Researcher: The target is an ArsR family transcriptional regulator from Leucobacter: MLTTSPRLDVMNRLGRAMADPTRSRILMTLLDGPAYPGALSRDLSLTRSNVSNHLTCLRDCGIVTAELEGRRTRYEIADPHLARALNALVDTTLSVDTDAPCIDPGCPVPGCCETGREQ

The starting design is a 92-residue minibinder: SNEERKEAVIIGSMFLGDVNKSIEDYVEGIKEAAEYLKKKRKKGISKEMLKAFKEYFLENLELYAKENKLSKKDYNEIKKLIEKLFKEIFNQ

The two are predicted to dock like this:
């Protein structure tokens, strides 16, 4: 059985998983139900190697599980509590002021400062 | 071992487990999986794990061939490709 991580480690693992745009697209698909790697590759226009690397990362971090089904492997979110938490996160509205000047050129949050209009 | 076989199926199905694939897409999946394994071989994947992957590729081909009613010619060509690619991987 996989061991649980300390609470800080859980937060950091989830943050890293969600920071990658491709991995986030895969996670959001899994929030809608179990998924198969072939379908993920087609539906998200990702190479099989890319999907494999992301799903392996998610599985090794304890975020998803894999179950064997004939020629395919079914992936799903590992824990119902995690699935509920992720659904709550994606239902959150973030009020982003796209007109506000972004004064920190070193901001590491993708899209936070980049969504402003060029004038 | 049983755990190696499970891992080979889990990883291999990411490349070969798609349904309703054309023969061309299936062959591309085999080639992509072989390239993936060549990279993992450089990182020290065991010969036992490579054998488990080969067994999975051949088993997957049997199922794919039945599902898609492959001709004997197409089946034999794909099997030959699998054997060739794994020979290359083992020789790294």
């Amino acid at each position: 059985m996989l061991t649980t991580s300390p609470r800080l480690d859980v937060m950091n693992r989830l943050g890293r998983a969600m920071a990658d745009p491709t991995r986030s697209r895969i996670l959001m698909t899994l929030l809608d139900g179990p998924a198969y790697p072939g379908a993920l590759s087609r539906d998200l226009s990702l190479t099989r190697s890319n999907v494999s690397n992301h799903l392996t990362c998610l599985r090794d971090c304890g975020i998803v599980t894999a179950e064997l089904e004939g020629r395919r492997t079914r992936y799903e979110i590992a824990d119902p509590h995690l699935a509920r938490a992720l659904n709550a996160l994606v239902d959150t509205t973030l009020s982003v002021d796209t007109d506000a000047p972004c004064i920190d050129p070193g901001c590491p949050v993708p899209g936070c400062c980049e969504t402003g209009r060029e004038q | 071992s049983n755990e190696e076989r499970k891992e080979a199926v889990i990883i291999g199905s990411m490349f070969l487990g798609d349904v309703n694939k054309s023969i061309e897409d299936y062959v591309e999946g085999i080639k992509e999986a072989a390239e993936y394994l060549k990279k993992k071989r450089k990182k020290g994947i065991s010969k036992e794990m490579l054998k488990a992957f080969k067994e999975y590729f051949l088993e997957n081909l049997e199922l794919y061939a039945k599902e898609n009613k492959l001709s004997k010619k197409d089946y034999n060509e794909i099997k030959k490709l699998i054997e060739k690619l794994f020979k290359e991987i083992f020789n790294q």

What is the site like?

Modeller: It spans the target's helical residues Pro37, Gly38, Arg42, Arg48, Ser49, Ser52, Asn53, Thr56 and Arg59, its strand residues Ala66, Leu68, Arg72, Thr73 and Tyr75, and Arg71 in a loop. All structures and binding changes here are computed, and none is confirmed by measurement. Each variant is compared with the template, the best design so far.

Researcher: The starting binder has no reliable pose, and so no assignable contacts. How does a variant with E7Q in helix 1, D18E in the following loop and E32N in helix 2 rank?

Modeller: Below the template in predicted binding. It also lacks a reliable pose, so contacts cannot explain the drop.

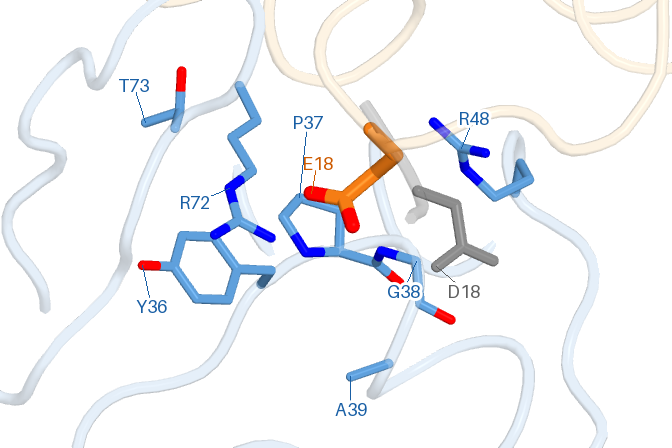
D18E is shown with the old side chain gray, the new one orange, and target residues including Gly38, Arg48 and Arg72 blue. Dashes in these pictures mark polar contacts in a single prediction; the description keeps to bonds found in a majority of the models.

Researcher: Would M14A, in helix 1 of that same design, compromise its hold?

Modeller: Unlikely; the predicted hold tightens greatly, and this becomes the template. A defined pose appears, with the binder's Ala14 against the target's Pro37 and Ser52. A methyl group probably lets the helix settle where methionine is too long.

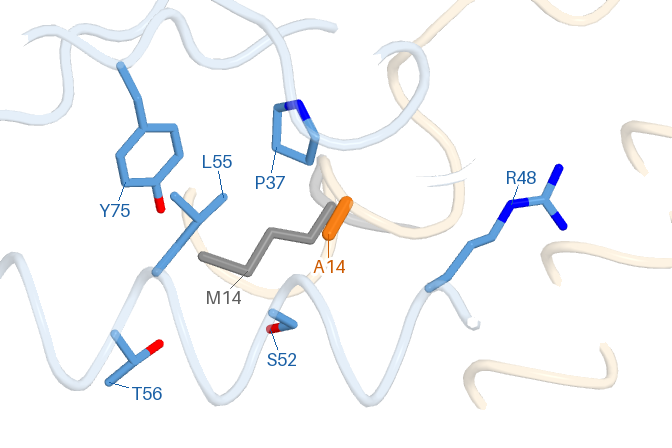
M14A is shown with target residues including Pro37, Ser52 and Tyr75.

Researcher: The binder's Asp18 rests on target Gly38, and its Glu28 grazes target Arg48. Do D18Y and E28D give the target a stronger partner?

Modeller: No, a weaker one is predicted. Tyr18 keeps the old contact and adds packing and a hydrogen bond with target Arg42, while Asp28 remains marginal. Losing a negative charge near that arginine may outweigh the added contacts.

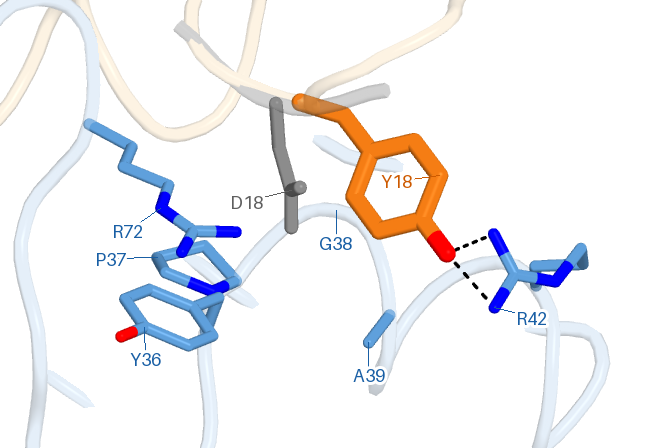
D18Y is shown with target residues including Gly38 and Arg42.

Researcher: The binder's Val19 skims target Arg42, its Tyr36 skims target Ser49 and Asn53, and its Asn60, in helix 3, lies against target Arg71. Where do V19P, Y36F and N60D together rank?

Modeller: Far above the template in predicted binding, so all three carry forward. Pro19 meets target Arg72, Phe36 rests on target Ser49, and Asp60 forms a salt bridge with target Arg71. Elsewhere, binder Lys40 hydrogen-bonds to target Asn53, and binder Lys21 approaches the like-charged target Arg48. A stiffer loop and the new charge pair may both help, but their effects are not separated.

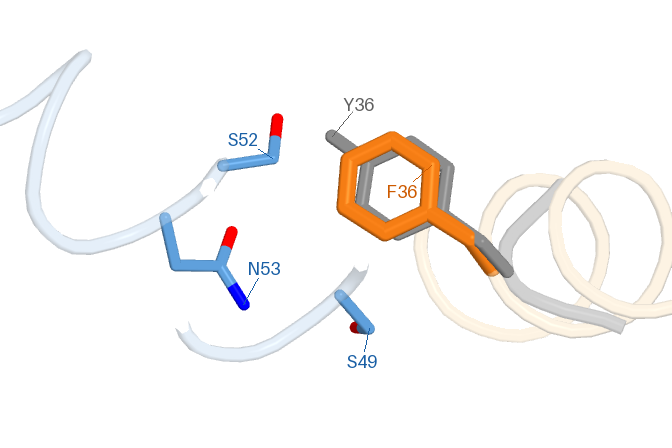
Y36F is shown with target Ser49, Ser52 and Asn53.

Researcher: Binder Ser13 touches target Arg72 and hydrogen-bonds to target Thr73. Would S13I, with K21D and F36N at two positions just described, compromise the hold?

Modeller: Yes, severely, in the prediction, and no dependable pose remains. Isoleucine cannot make serine's side-chain hydrogen bond and may crowd the target's strand, though either other substitution could contribute.

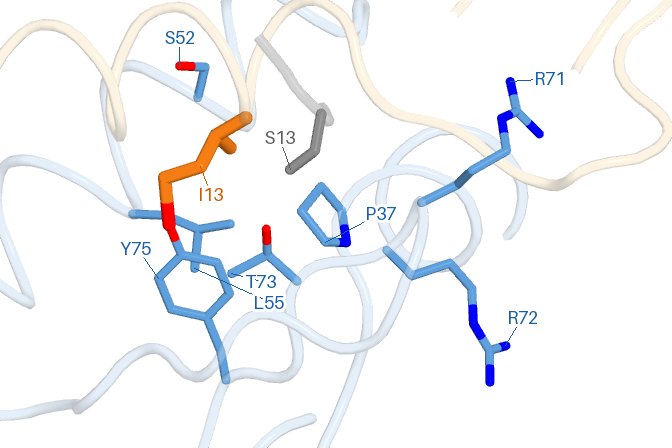
S13I is shown with target residues including Arg72, Thr73 and Tyr75.

Researcher: Binder Val9 sits against target Leu68. Does V9I make a stronger partner?

Modeller: No, an equivalent one is predicted, and the template stays. Ile9 meets the same leucine, so the extra carbon apparently adds little.

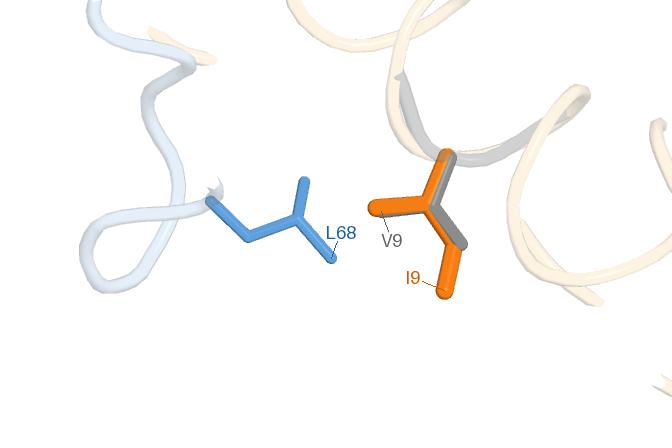
V9I is shown with target Leu68.

Researcher: The binder's Ile11 brushes target Ser52 and Thr56, and its Ala14 rests on target Pro37. How does I11S with A14R rank?

Modeller: Far below the template in modelled binding, with no reliable placement. Arginine probably recreates the crowding suspected for methionine and brings positive charge to an arginine-rich surface. The share due to I11S is unknown.

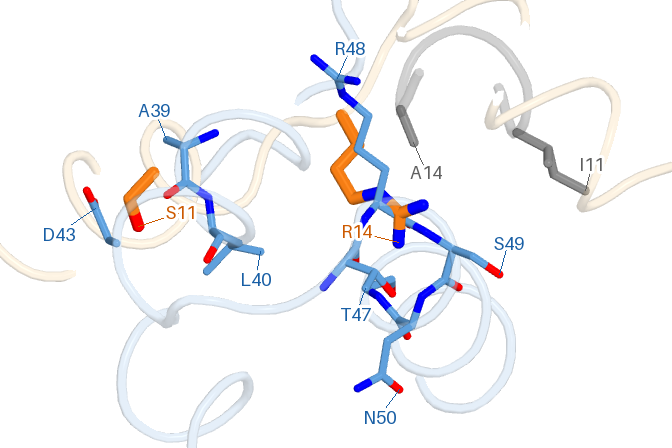
A14R and I11S are laid onto the earlier design's pose, with target residues including Arg48, Ser49 and Val51.

Researcher: The binder's Ile10, Ala14 and Tyr64 contact the target's Leu68, Pro37 and Arg71, respectively. Would I10K, A14N and Y64D loosen the hold?

Modeller: Yes, the computed hold weakens. Asn14 gains hydrogen bonds to target Ser52 and Tyr75, and Asp64 pairs with target Arg71. However, Lys10 leaves the leucine for glancing contacts, and binder Leu16 loses its backbone hydrogen bond to target Arg71. The new polar bonds may not repay the lost packing and the cost of shedding water.

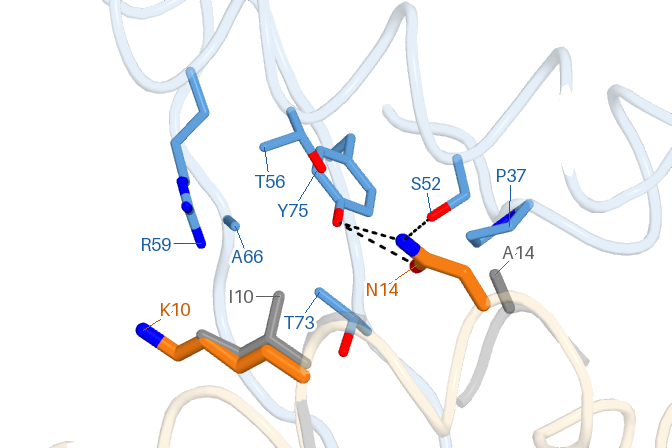
A14N and I10K are shown with target residues including Pro37, Ser52, Arg59 and Tyr75.

Researcher: Next to binder Ala14 on target Pro37, binder Phe15 lies across target Arg48, Ser49 and Ser52. Do A14Y and F15T make a stronger partner?

Modeller: No, a much weaker one is predicted, without a settled pose. The pair plausibly puts a ring where space is tight and removes one where it covers the target's helix.

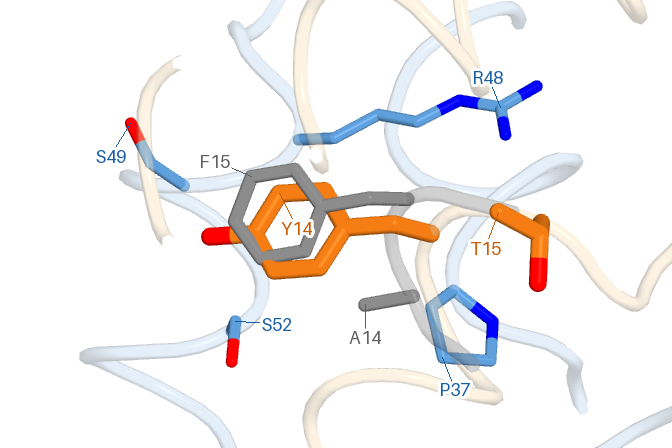
A14Y and F15T are shown with target Pro37, Arg48, Ser49 and Ser52.

Researcher: The binder's Gly17 just reaches target Arg71 and Arg72, and its Asp18 now forms a salt bridge with target Arg42. Where does G17A with D18G rank?

Modeller: Below the template in predicted binding. Ala17 meets its two arginines more fully, but Gly18 has no lasting contact, and binder Pro19 comes off target Arg72. As with D18Y, losing the acid is a plausible cost.

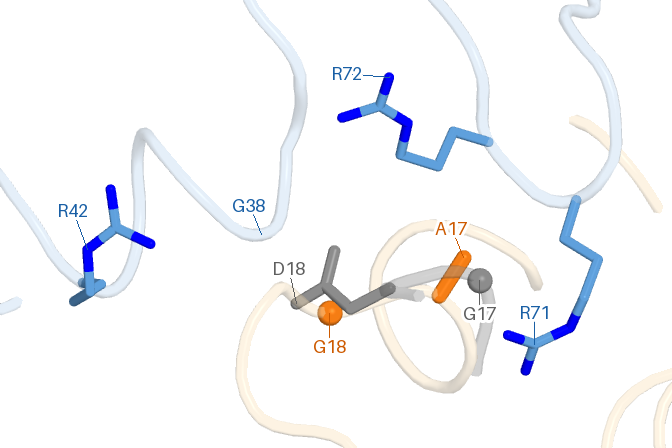
G17A and D18G are shown with target Gly38, Arg42, Arg71 and Arg72.

Researcher: Target Arg71 pairs with binder Asp60 and leans on binder Tyr64. Would D60E and Y64N compromise the hold?

Modeller: Unlikely; the predicted hold stays about the same, and neither is kept. Glu60 preserves the salt bridge, while Asn64 hardly reaches the arginine and binder Leu16 loses its backbone bond there. The charge pair may matter more than the ring.

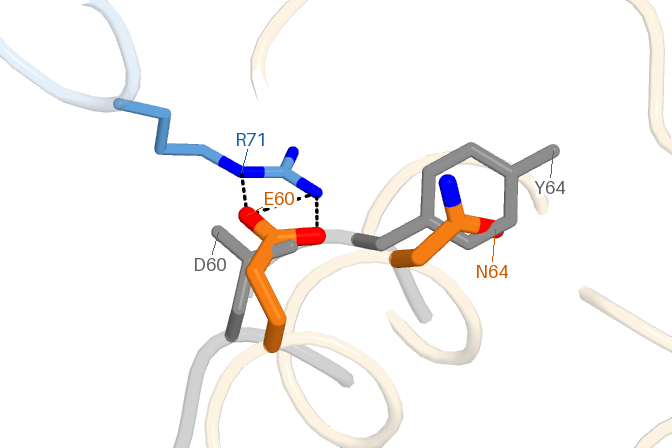
D60E and Y64N are shown with target Arg71.

Researcher: Does Y64F alone, changing the ring that lies on target Arg71, make a stronger partner?

Modeller: No, the prediction is an equivalent one, so the template stands. Phe64 keeps the contact, suggesting that the hydroxyl is dispensable.

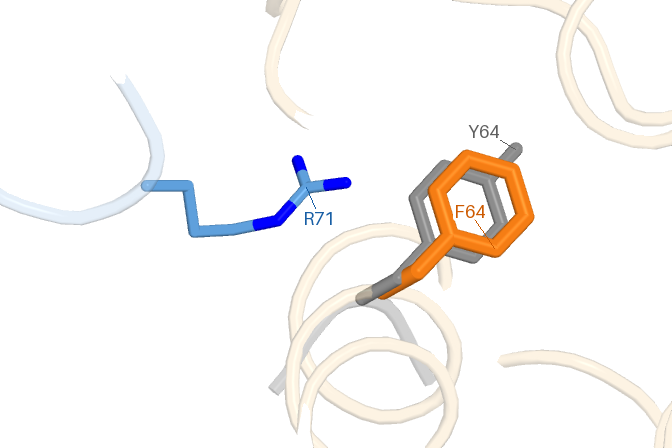
Y64F is shown with target Arg71.

Researcher: The binder's Glu7 forms a salt bridge with target Arg59, its Ala14 meets target Pro37, and its Tyr26 grazes target Arg71. How do E7R, A14V and Y26F rank?

Modeller: Below the template in computed binding. Arg7 pairs with the target's own Asp60 but sits near the positive target Arg59. Val14 touches target Pro37, Arg48, Val51 and Ser52, and Phe26 stays peripheral. Repulsion, crowding by the branched valine, or both could be responsible.

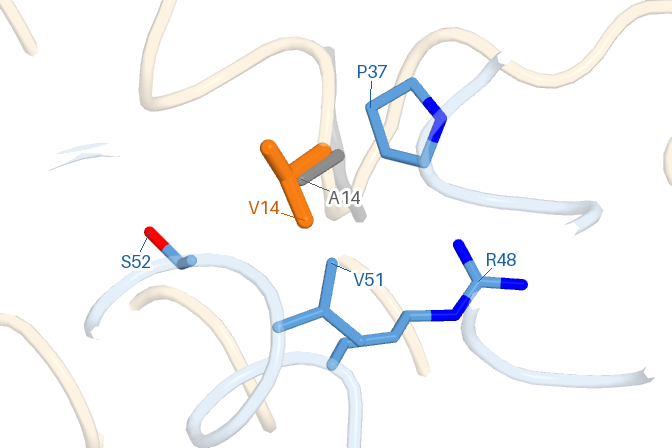
A14V is shown with target Pro37, Arg48, Val51 and Ser52.

Researcher: Binder Phe15 covers target Arg48, Ser49 and Ser52, and binder Asp25 brushes that arginine. Would F15N with D25N compromise the hold?

Modeller: Yes, a large loss is predicted. Asn15 offers only a hydrogen bond to target Ser49, and Asn25 has no persistent contact. Binder Glu32 loses its salt bridge to target Arg48, and binder Lys40 its bond to target Asn53. A small amide probably cannot replace the ring's broad surface, although removing the acid may also hurt.

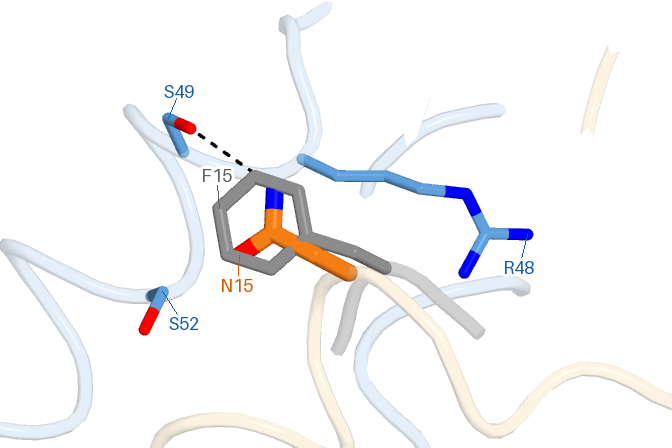
F15N is shown with target Arg48, Ser49 and Ser52.

Researcher: Binder Glu28 only skims target Arg48. Does E28T make a stronger partner?

Modeller: No, a comparable one is expected, and it is not kept. Thr28 makes no steady contact, while binder Asp18 gains a salt bridge to target Arg48. Position 28 appears peripheral.

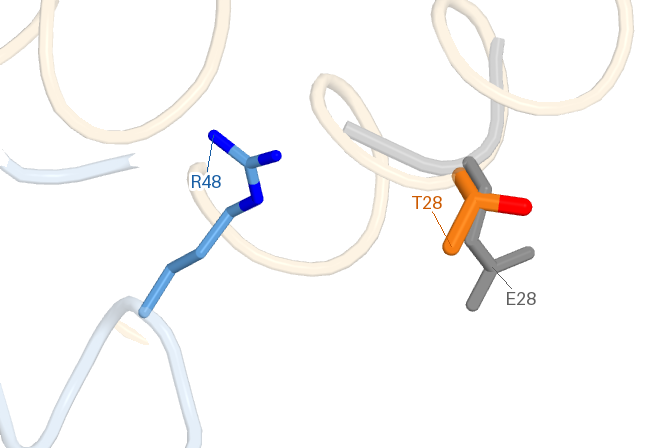
E28T is shown with target Arg48.

Researcher: With binder Glu7 paired to target Arg59 and binder Phe36 on target Ser49, where does E7R with F36Y rank?

Modeller: Below the template in predicted binding. Tyr36 keeps the serine contact, and Arg7 again sits near target Arg59 while pairing with target Asp60. Both E7R variants fall back, which points toward the charge reversal without isolating it.

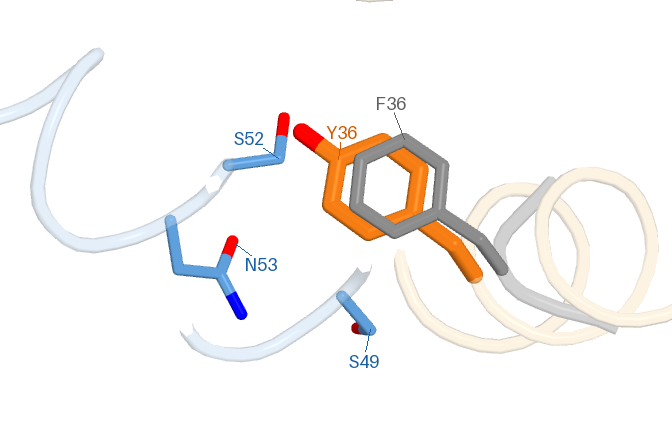
F36Y is shown with target Ser49, Ser52 and Asn53.

Researcher: Would E7D and F36L, at those same contacts, loosen the hold?

Modeller: Yes, the modelled hold weakens sharply. Asp7 still pairs with target Arg59, Leu36 scarcely reaches target Ser49, and binder Lys40 loses its bond to target Asn53. Shorter side chains may shift the fit, but these modest changes do not explain so large a drop.

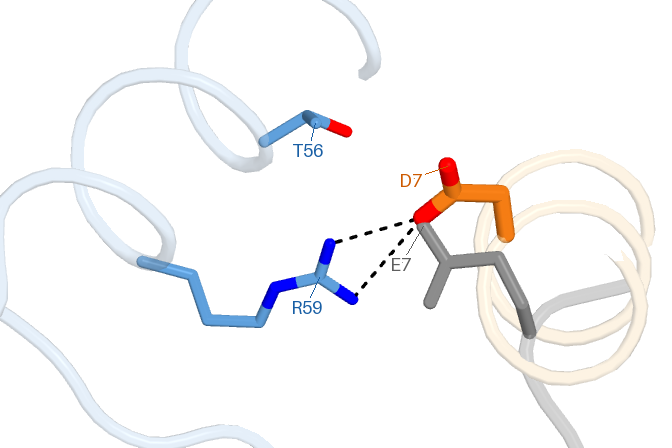
E7D is shown with target Thr56 and Arg59.

Researcher: Binder Val9 touches target Leu68, and Lys21 in the binder's loop lies near target Arg48. Do V9A and K21L make a stronger partner?

Modeller: Yes, a stronger one is predicted, and it becomes the template. Ala9 still meets the leucine, and Leu21 only brushes the arginine. The binder's Ile10 and Ala14 gain packing against target Thr73 and Ser52, respectively, and its Phe15 gains a backbone hydrogen bond to target Arg48, though its Phe36 eases off target Ser49. Relief of repulsion and closer seating of helix 1 are both plausible causes.

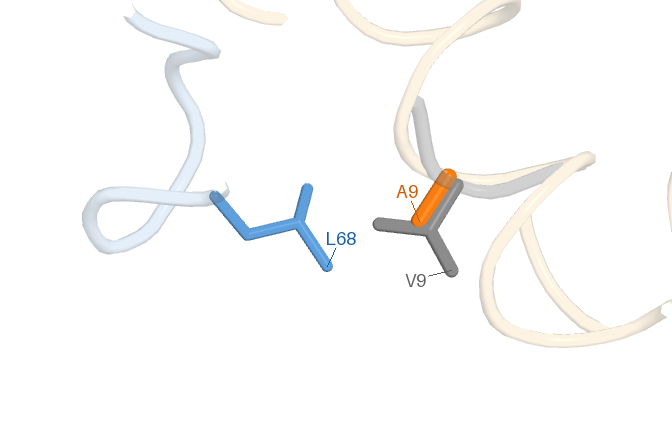
V9A is shown with target Leu68.

Researcher: Binder Phe15 still covers target Arg48, Ser49 and Ser52, while binder Phe36 now just grazes target Ser49, Ser52 and Asn53. How does F15W with F36V rank?

Modeller: Level with the template in predicted binding, so neither is adopted. Trp15 keeps the contacts and adds a hydrogen bond to target Ser49, which Val36 hardly reaches. Binder Glu32 trades its salt bridge with target Arg48 for hydrogen bonds to that serine, so gains and losses may cancel.

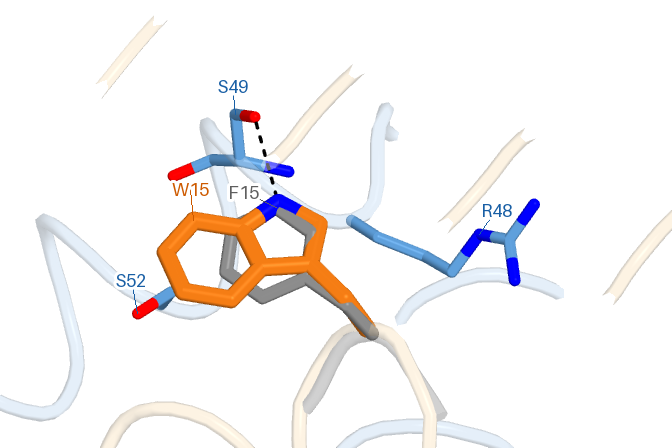
F15W is shown with target Arg48, Ser49 and Ser52.

Researcher: Which design is best overall?

Modeller: The one carrying V9A, M14A, V19P, K21L, Y36F and N60D. It has a confidently modelled interface and is predicted to bind far better than the start: SNEERKEAAIIGSAFLGDPNLSIEDYVEGIKEAAEFLKKKRKKGISKEMLKAFKEYFLEDLELYAKENKLSKKDYNEIKKLIEKLFKEIFNQ

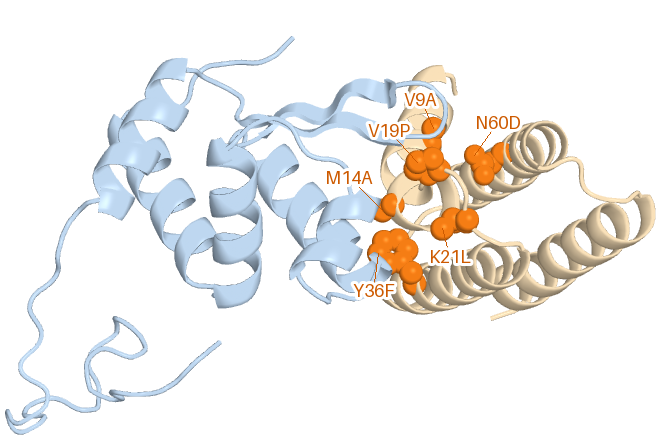
The final complex is shown with the target pale blue, the binder pale orange, and side chains that differ from the start as orange spheres.

Researcher: What does this target want from a binder?

Modeller: The predictions favor a closely seated helix 1. The clearest evidence is for alanine at binder position 14, against target Pro37 and Ser52. Other preferences rest mostly on combined substitutions: a large aromatic at 15 across target Arg48, Ser49 and Ser52, serine at 13 bonding to target Thr73, and nonpolar side chains at 9 and 10 on target Leu68.

Around that helix, they favor acids facing arginines: binder positions 7, 18 and 32 pair with target Arg59, Arg42 and Arg48, respectively, and 60 and 67 with target Arg71. In the binder, Pro19, an uncharged residue at 21 and Phe36 accompany gains, although valine at 36 is tolerated alongside Trp15. Positions 28 and 64 allow some variation.

They disfavor bulk at binder position 14, small polar residues at 15, loss of the acid at 18, and positive charges beside the target's arginines. Extra hydrogen bonds alone do not ensure better predicted binding.